The target is an ABC transporter from Bifidobacterium, or possibly one domain of it.

Target sequence: MISKIALISERSMRDLVYADDGSGESNIDFLFNMQTPEGRPWPHELTVHVEIRPEKAPNDSEPVFSADVCYAVAFSGEKVSDKLTPEMLADLWPYVRPELVVQLRRYDLSSAILPLSIGFEAGGHR

Starting minibinder sequence: SKEEEAEEASRRLWELQLSLMRRAAARFERGEPIVEIEGEFEYEDVDDGENVVVTVVVVAVAAPPNANGIVGFDPLRIRFRIRRR

Structure prediction before any mutation:
Amino acid sequence: MISKIALISERSMRDLVYADDGSGESNIDFLFNMQTPEGRPWPHELTVHVEIRPEKAPNDSEPVFSADVCYAVAFSGEKVSDKLTPEMLADLWPYVRPELVVQLRRYDLSSAILPLSIGFEAGGHR
Amino acid sequence: SKEEEAEEASRRLWELQLSLMRRAAARFERGEPIVEIEGEFEYEDVDDGENVVVTVVVVAVAAPPNANGIVGFDPLRIRFRIRRR
Repeated sequence: MISKIALISERSMRDLVYADDGSGESNIDFLFNMQTPEGRPWPHELTVHVEIRPEKAPNDSEPVFSADVCYAVAFSGEKVSDKLTPEMLADLWPYVRPELVVQLRRYDLSSAILPLSIGFEAGGHR
Repeated sequence: SKEEEAEEASRRLWELQLSLMRRAAARFERGEPIVEIEGEFEYEDVDDGENVVVTVVVVAVAAPPNANGIVGFDPLRIRFRIRRR
């Protein structure tokens, strides 16, 4: 499974033009890209890009929140591939999700926008 | 407890997403190069009793199998649409 993992970069922003709909409906888009760059000390680099928009916002509008996080990763075992598999994602997600929760909290965005923080973060630290 | 309920909801949503990805991989093995698969998960928000509906869409492009025949995605997109009823 994962033998080593480290966050190597992050970038995020919040667009204040859009009104907060933390209690409303939203779309959350993830793009996962796994690379195996030559000349790097670790075998894999995962980039996760996320954009959050209100469900009613035009598809081409600027997102309320966007983030990029990049991890260096080493895997061991039988399910290893140079490209992202469902098994690799299942192993990676426990590292990715907490980082995204932290990023949202830095921008004072509610957990109701993230489906993976469903219910128990409404109203703060529950 | 609220914490147990929230953890269970998160687990069910994650399992749905993984199920969709495995279904996409199976379709790739049968020759579909680009796959879009949708699933839906519903739960009750413990704070206000409203039902929350999450639609999950996986859009995946298969990479060629590696030397061991393992198929991965390049890239993988997952969209969650969150609505309250």

Structures and effects on binding alike are computed estimates, untested by experiment.

We begin by changing binder isoleucine 82 to valine. Ile82 pairs its backbone with the target's Ser26 and rests against Ile113, Leu114 and Pro115. The variant is predicted to bind less tightly than the starting design. Valine keeps the backbone hydrogen bond but loses that packing, probably because it is a carbon shorter, so isoleucine stays.

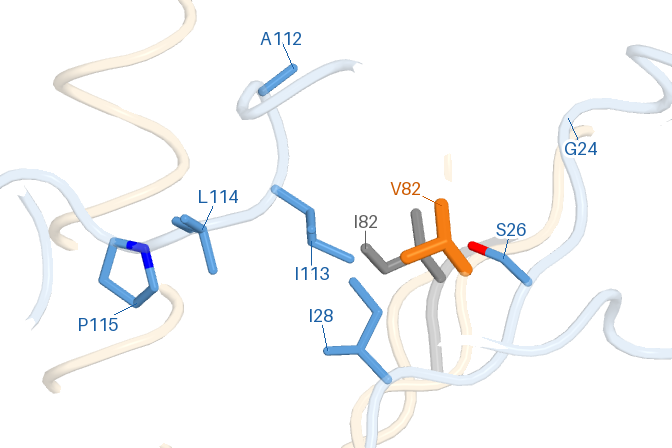
Isoleucine 82 to valine, with the old side chain gray, the new one orange and target residues, including Ile113, Leu114 and Pro115, blue. Throughout, dashed lines are the polar contacts of just the one model drawn; the discussion ignores those that don't recur across predictions.

Next we change serine 10 to alanine and arginine 81 to histidine. Ser10, in the binder's first helix, grazes the target's Arg97 and Leu116, while Arg81 lies against its Glu55. With this pair, the modelled binding is tighter. Ala10 meets target Ile118, and His81 only brushes its neighbors. A small nonpolar group may suit position 10, but neither substitution is tested alone. Both enter the working design, our best so far.

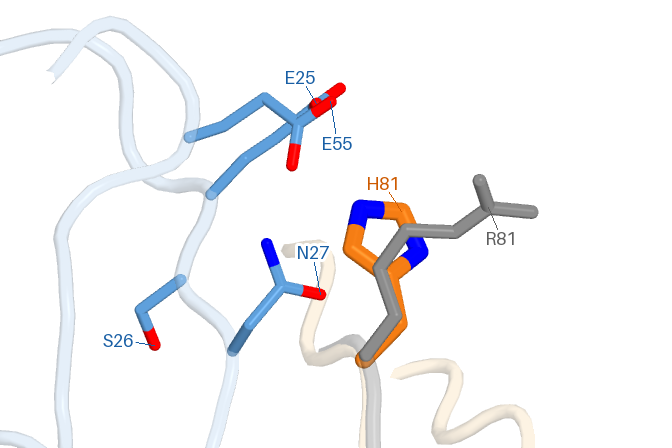
Arginine 81 to histidine, near target Glu25, Ser26, Asn27 and Glu55.

Now we take arginine 77 to glutamate, on the binder's third strand, where the arginine leans on target Leu31. We get essentially no change in predicted affinity. Glu77 sits near the like charge of target Asp29, which loses its salt bridge to binder Arg79, while binder His81 gains a hydrogen bond to target Glu55. These effects may offset each other. We keep arginine.

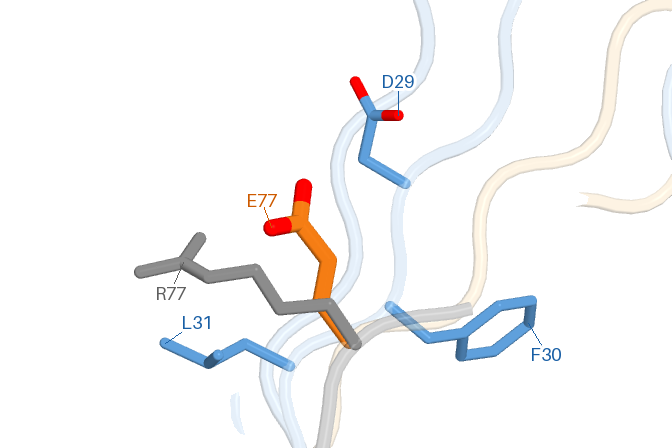
Arginine 77 to glutamate, beside target Asp29 and Leu31.

The next step is tryptophan 14 to phenylalanine. From the binder's helix, Trp14 contacts the target's Ala90, Trp93 and Pro94. Introduced into the working design, the substitution produces a computed gain in binding. Phenylalanine holds on to Ala90 and Trp93 and gives up Pro94. The smaller ring perhaps fits more comfortably against the target's helix, and we carry it forward.

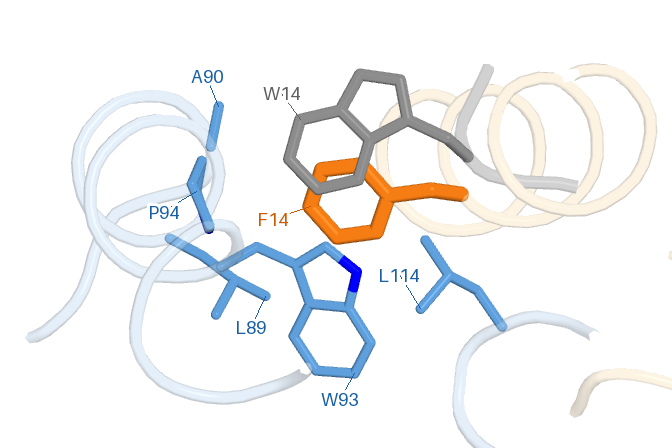
Tryptophan 14 to phenylalanine, facing target Ala90, Trp93 and Pro94.

We then combine leucine 76 to arginine with arginine 84 to serine. Leu76 both pairs its backbone with target Phe32 and packs against it, and Arg84 makes a backbone hydrogen bond to target Gly24. This variant is expected to bind far less tightly than the working design. No reliable bound arrangement emerges, so we have no new contacts to read. Putting a charge in a hydrophobic spot is a plausible cause, though the serine may contribute. Neither is kept.

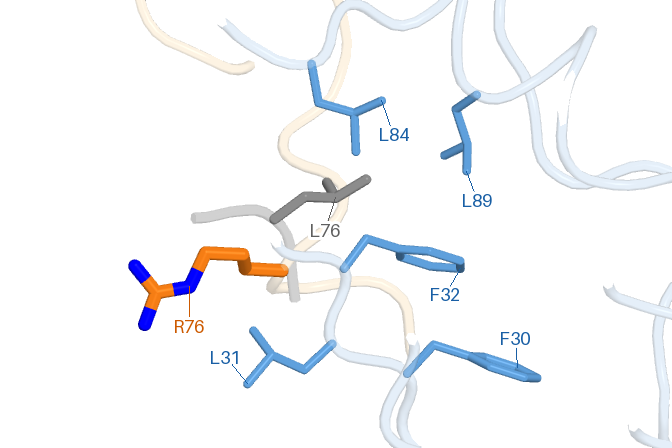
Leucine 76 to arginine, with target Phe30, Phe32, Leu84 and Leu89.

Take glycine 72 to isoleucine together with phenylalanine 80 to leucine. Gly72, in a binder loop, skims the target's Lys83, Leu84 and Thr85. Phe80 pairs with target Ile28 and nestles against it, Phe30 and Pro115. Here the predicted binding is much looser. The binder shifts, Ile72 presses on Lys83, and Leu80 no longer reaches Pro115. Crowding in the loop or loss of the ring could be responsible, and we drop both.

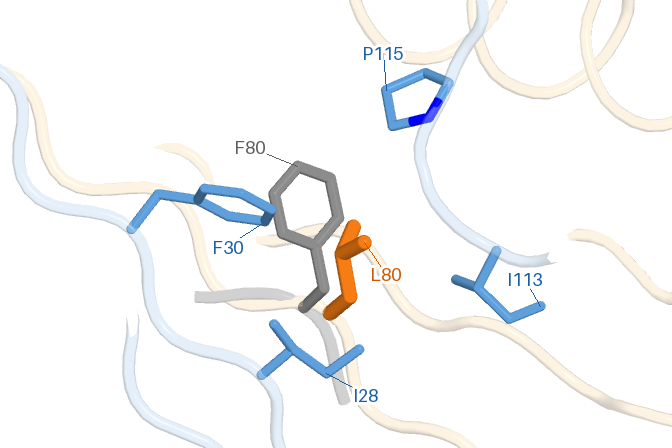
Phenylalanine 80 to leucine, among target Ile28, Phe30 and Pro115.

Now leucine 76 to glutamine comes with arginine 77 to glutamine. The original residues lie against target Phe32 and Leu31, respectively. The calculation gives a large loss in affinity. Again the complex cannot be modelled with confidence. Since position 77 tolerated glutamate, suspicion falls on putting a polar group at 76, although that change is never isolated. The working design stands.

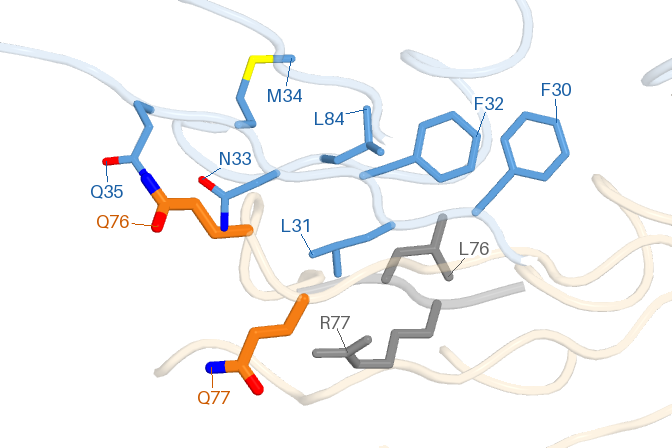
Leucine 76 to glutamine and arginine 77 to glutamine, laid onto the earlier design's pose beside target Leu31 and Phe32.

We return to isoleucine 82 to valine. In the current design, Ile82 still pairs with target Ser26, but its side chain rests on Ile28. This time the substitution produces no net change in predicted binding. Valine keeps the backbone bond and finds target Pro115. It trades one contact for another, where earlier it lost its packing, so the cost seems to depend on the surrounding design. Isoleucine remains.

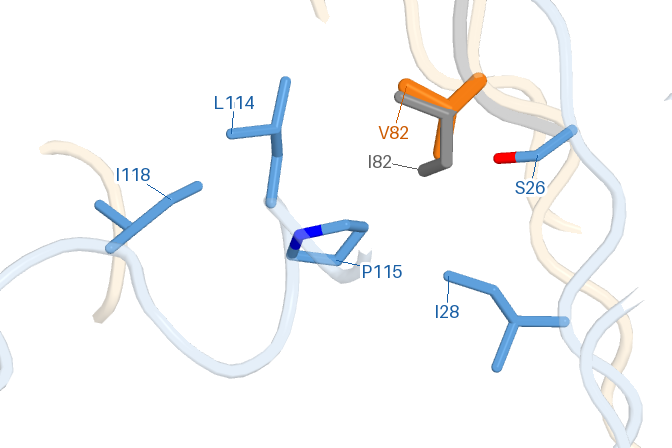
Isoleucine 82 to valine, near target Ser26, Ile28 and Pro115.

Next is alanine 9 to threonine, at a binder helix position with no consistent target contact. The variant is predicted to bind about as tightly as the working design. Threonine reaches target Ile118, but this apparently peripheral contact brings no clear benefit, and we keep alanine.

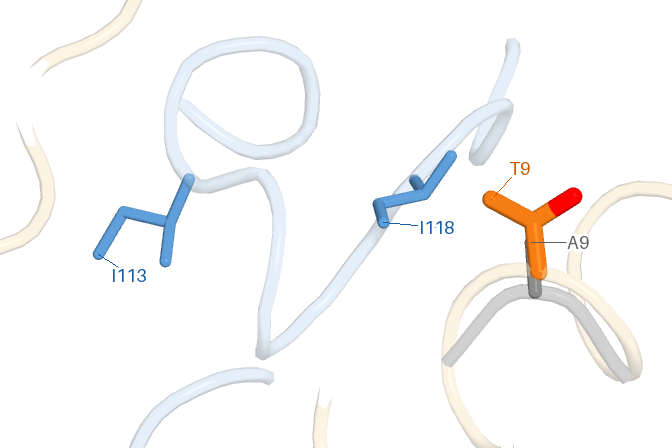
Alanine 9 to threonine, near target Ile113 and Ile118.

We now pair arginine 22 to glutamine with phenylalanine 73 to tyrosine. Arg22 rests on target Pro86 and forms a salt bridge with Glu87. Phe73 bonds to the backbone of target Leu84 and touches Thr85 and Pro86. With these two, modelled binding is far looser. Gln22 makes no lasting contact, and Tyr73 keeps Leu84 and Pro86 but loses Thr85. The missing salt bridge and the added hydroxyl could both matter, and neither substitution is retained.

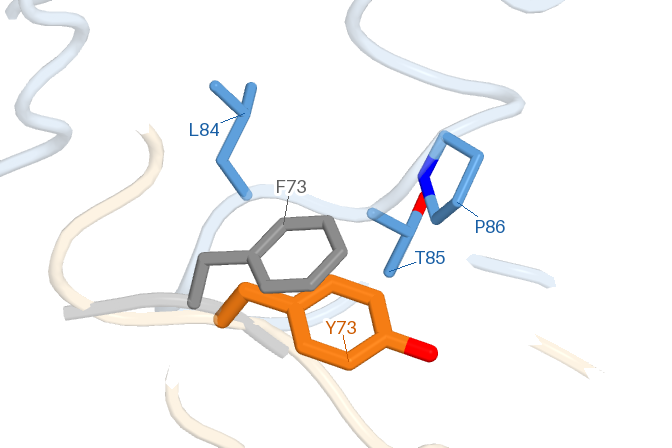
Phenylalanine 73 to tyrosine, against target Leu84, Thr85 and Pro86.

Then we try arginine 22 to glutamate by itself, replacing the partner of target Pro86 and Glu87. The result is a loss in predicted affinity. Glu22 still touches Pro86 but cannot form the salt bridge, which suggests that positive charge matters here, so arginine stays. This loss is smaller than the previous one, hinting that Tyr73 carried a cost of its own.

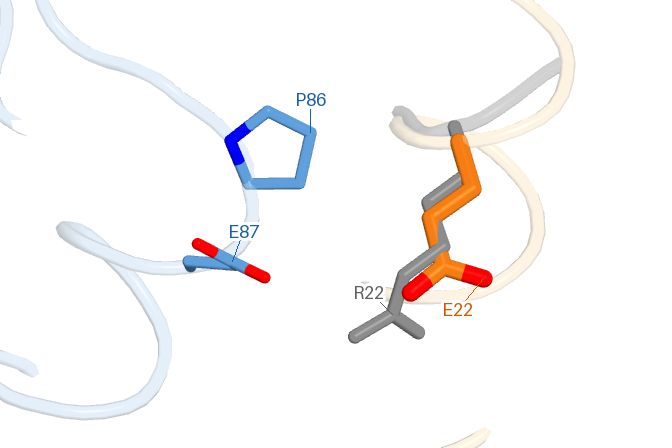
Arginine 22 to glutamate, beside target Pro86 and Glu87.

Consider glycine 72 to lysine, where the binder's loop passes lightly over target Lys83, Leu84 and Thr85. In the working design, it produces a large loss in computed binding. Lys72 meets Lys83, the binder shifts, and binder Ala63 and Ile70 lose their contacts with target Lys83 and Lys79. The isoleucine variant also shifted, so bulk or the loss of glycine's backbone freedom is a likelier explanation than charge alone. Glycine stays.

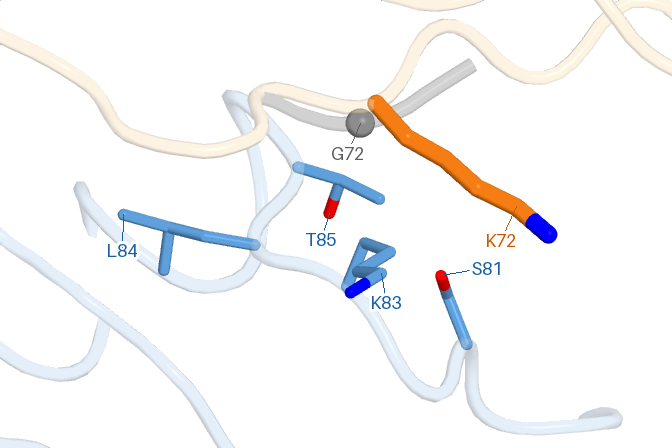
Glycine 72 to lysine, next to target Lys83, Leu84 and Thr85.

Back on the binder's third strand, we change isoleucine 78 to valine. Ile78 pairs its backbone with target Phe30 and sits against Phe32. The variant is expected to bind more tightly than the working design. Valine makes the same contacts, so they do not explain the gain, though a smaller side chain may fit more easily. We adopt it.

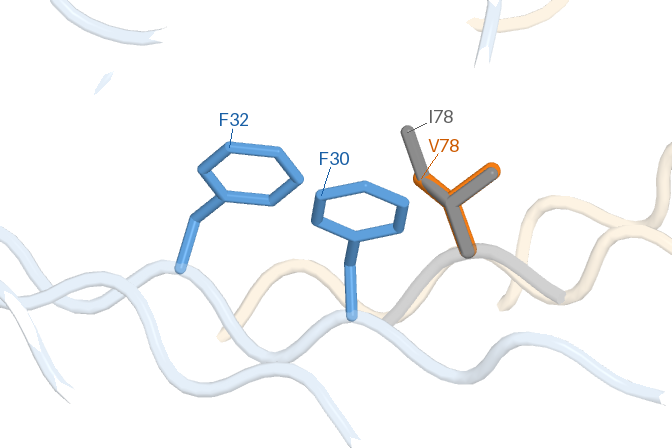
Isoleucine 78 to valine, beside target Phe30 and Phe32.

The next substitution is isoleucine 70 to tyrosine, at a binder loop position that leans on target Lys79. For this one, predicted binding is looser. Tyrosine still meets Lys79, and binder Asn66 gains a hydrogen bond to target Ser81, but binder Val78 loses touch with target Phe32. The larger ring may disturb how the binder sits, and we keep isoleucine.

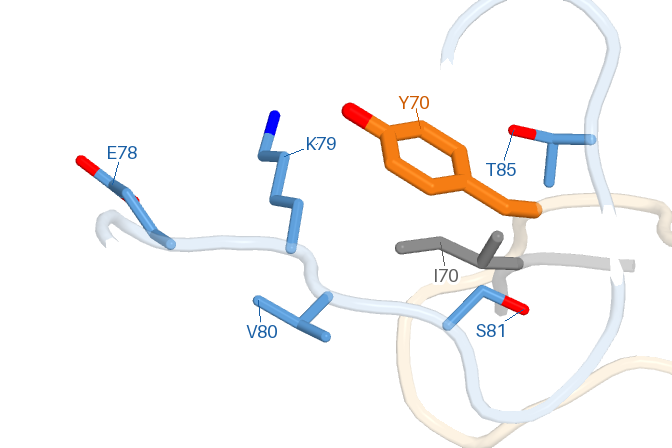
Isoleucine 70 to tyrosine, near target Lys79, Val80 and Ser81.

In the binder's helix we try leucine 18 to isoleucine, where leucine covers target Pro86 and Ala90. The model reports a loss in affinity. Isoleucine keeps both contacts and adds target Leu89, so lost packing is not the explanation. Branching close to the backbone may suit this helix less well. Leucine stays.

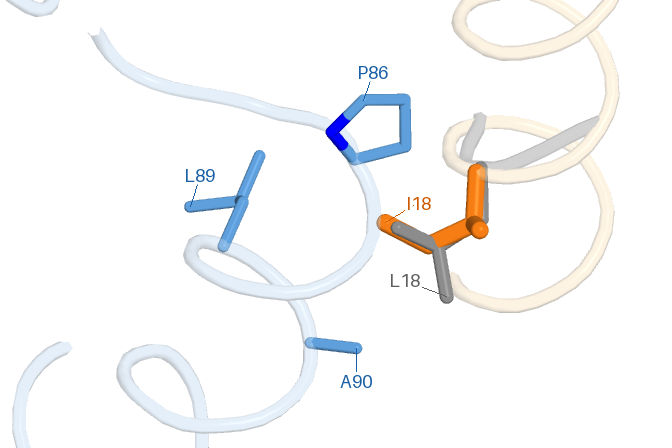
Leucine 18 to isoleucine, facing target Pro86, Leu89 and Ala90.

We also change alanine 10 to glutamate. In the current design, Ala10 only grazes target Arg97, Pro115, Leu116 and Ser117. The substitution produces a large loss in predicted binding. Glu10 forms a salt bridge with Arg97 and contacts target Ile118, yet binder Val78 parts from target Phe32. Fitting a long, charged side chain here probably costs more than the salt bridge repays, so alanine stays.

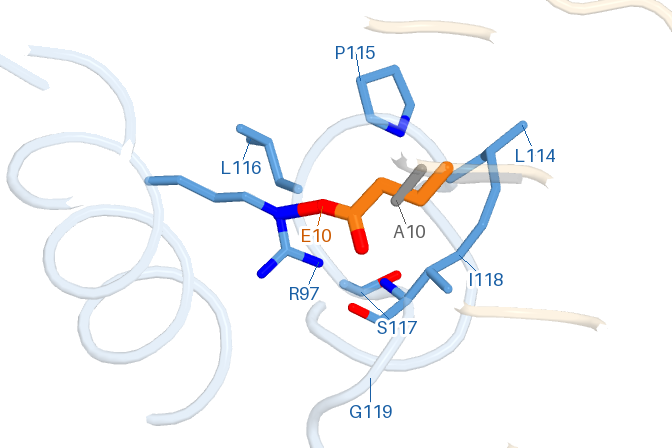
Alanine 10 to glutamate, near target Arg97, Leu116 and Ile118.

The best design overall therefore carries serine 10 to alanine, tryptophan 14 to phenylalanine, isoleucine 78 to valine and arginine 81 to histidine. Its interface is modelled with confidence, and it is predicted to bind far better than the starting design.

Final sequence: SKEEEAEEAARRLFELQLSLMRRAAARFERGEPIVEIEGEFEYEDVDDGENVVVTVVVVAVAAPPNANGIVGFDPLRVRFHIRRR

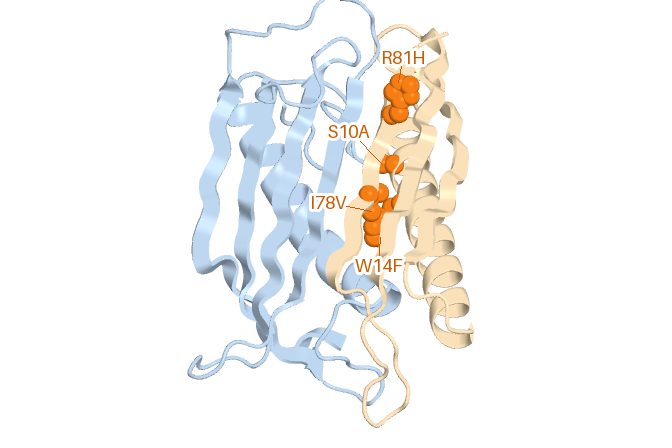
The final complex, with the target pale blue, the binder pale orange and the side chains that differ from the start as orange spheres.

So what does this target want? The predictions favor a binder strand whose positions 76, 78, 80 and 82 pair backbones with the target's Phe32, Phe30, Ile28 and Ser26. Their side chains are hydrophobic: leucine at 76, valine at 78, phenylalanine at 80 and isoleucine, or in some settings valine, at 82.

On the binder's helix, they favor phenylalanine at 14 against target Trp93, leucine at 18 over Pro86 and Ala90, a positive charge at 22 for Glu87, and a small residue at 10. In the loop, they favor isoleucine at 70, glycine at 72 and, less certainly, phenylalanine at 73.

They argue against bulk at 70 and 72, glutamate at 10 or 22, isoleucine at 18 and probably any polar side chain at 76. Positions 9 and 77 look more forgiving. In these models, an extra contact is no guarantee of tighter binding, and a slightly smaller side chain that keeps the main contacts can do better.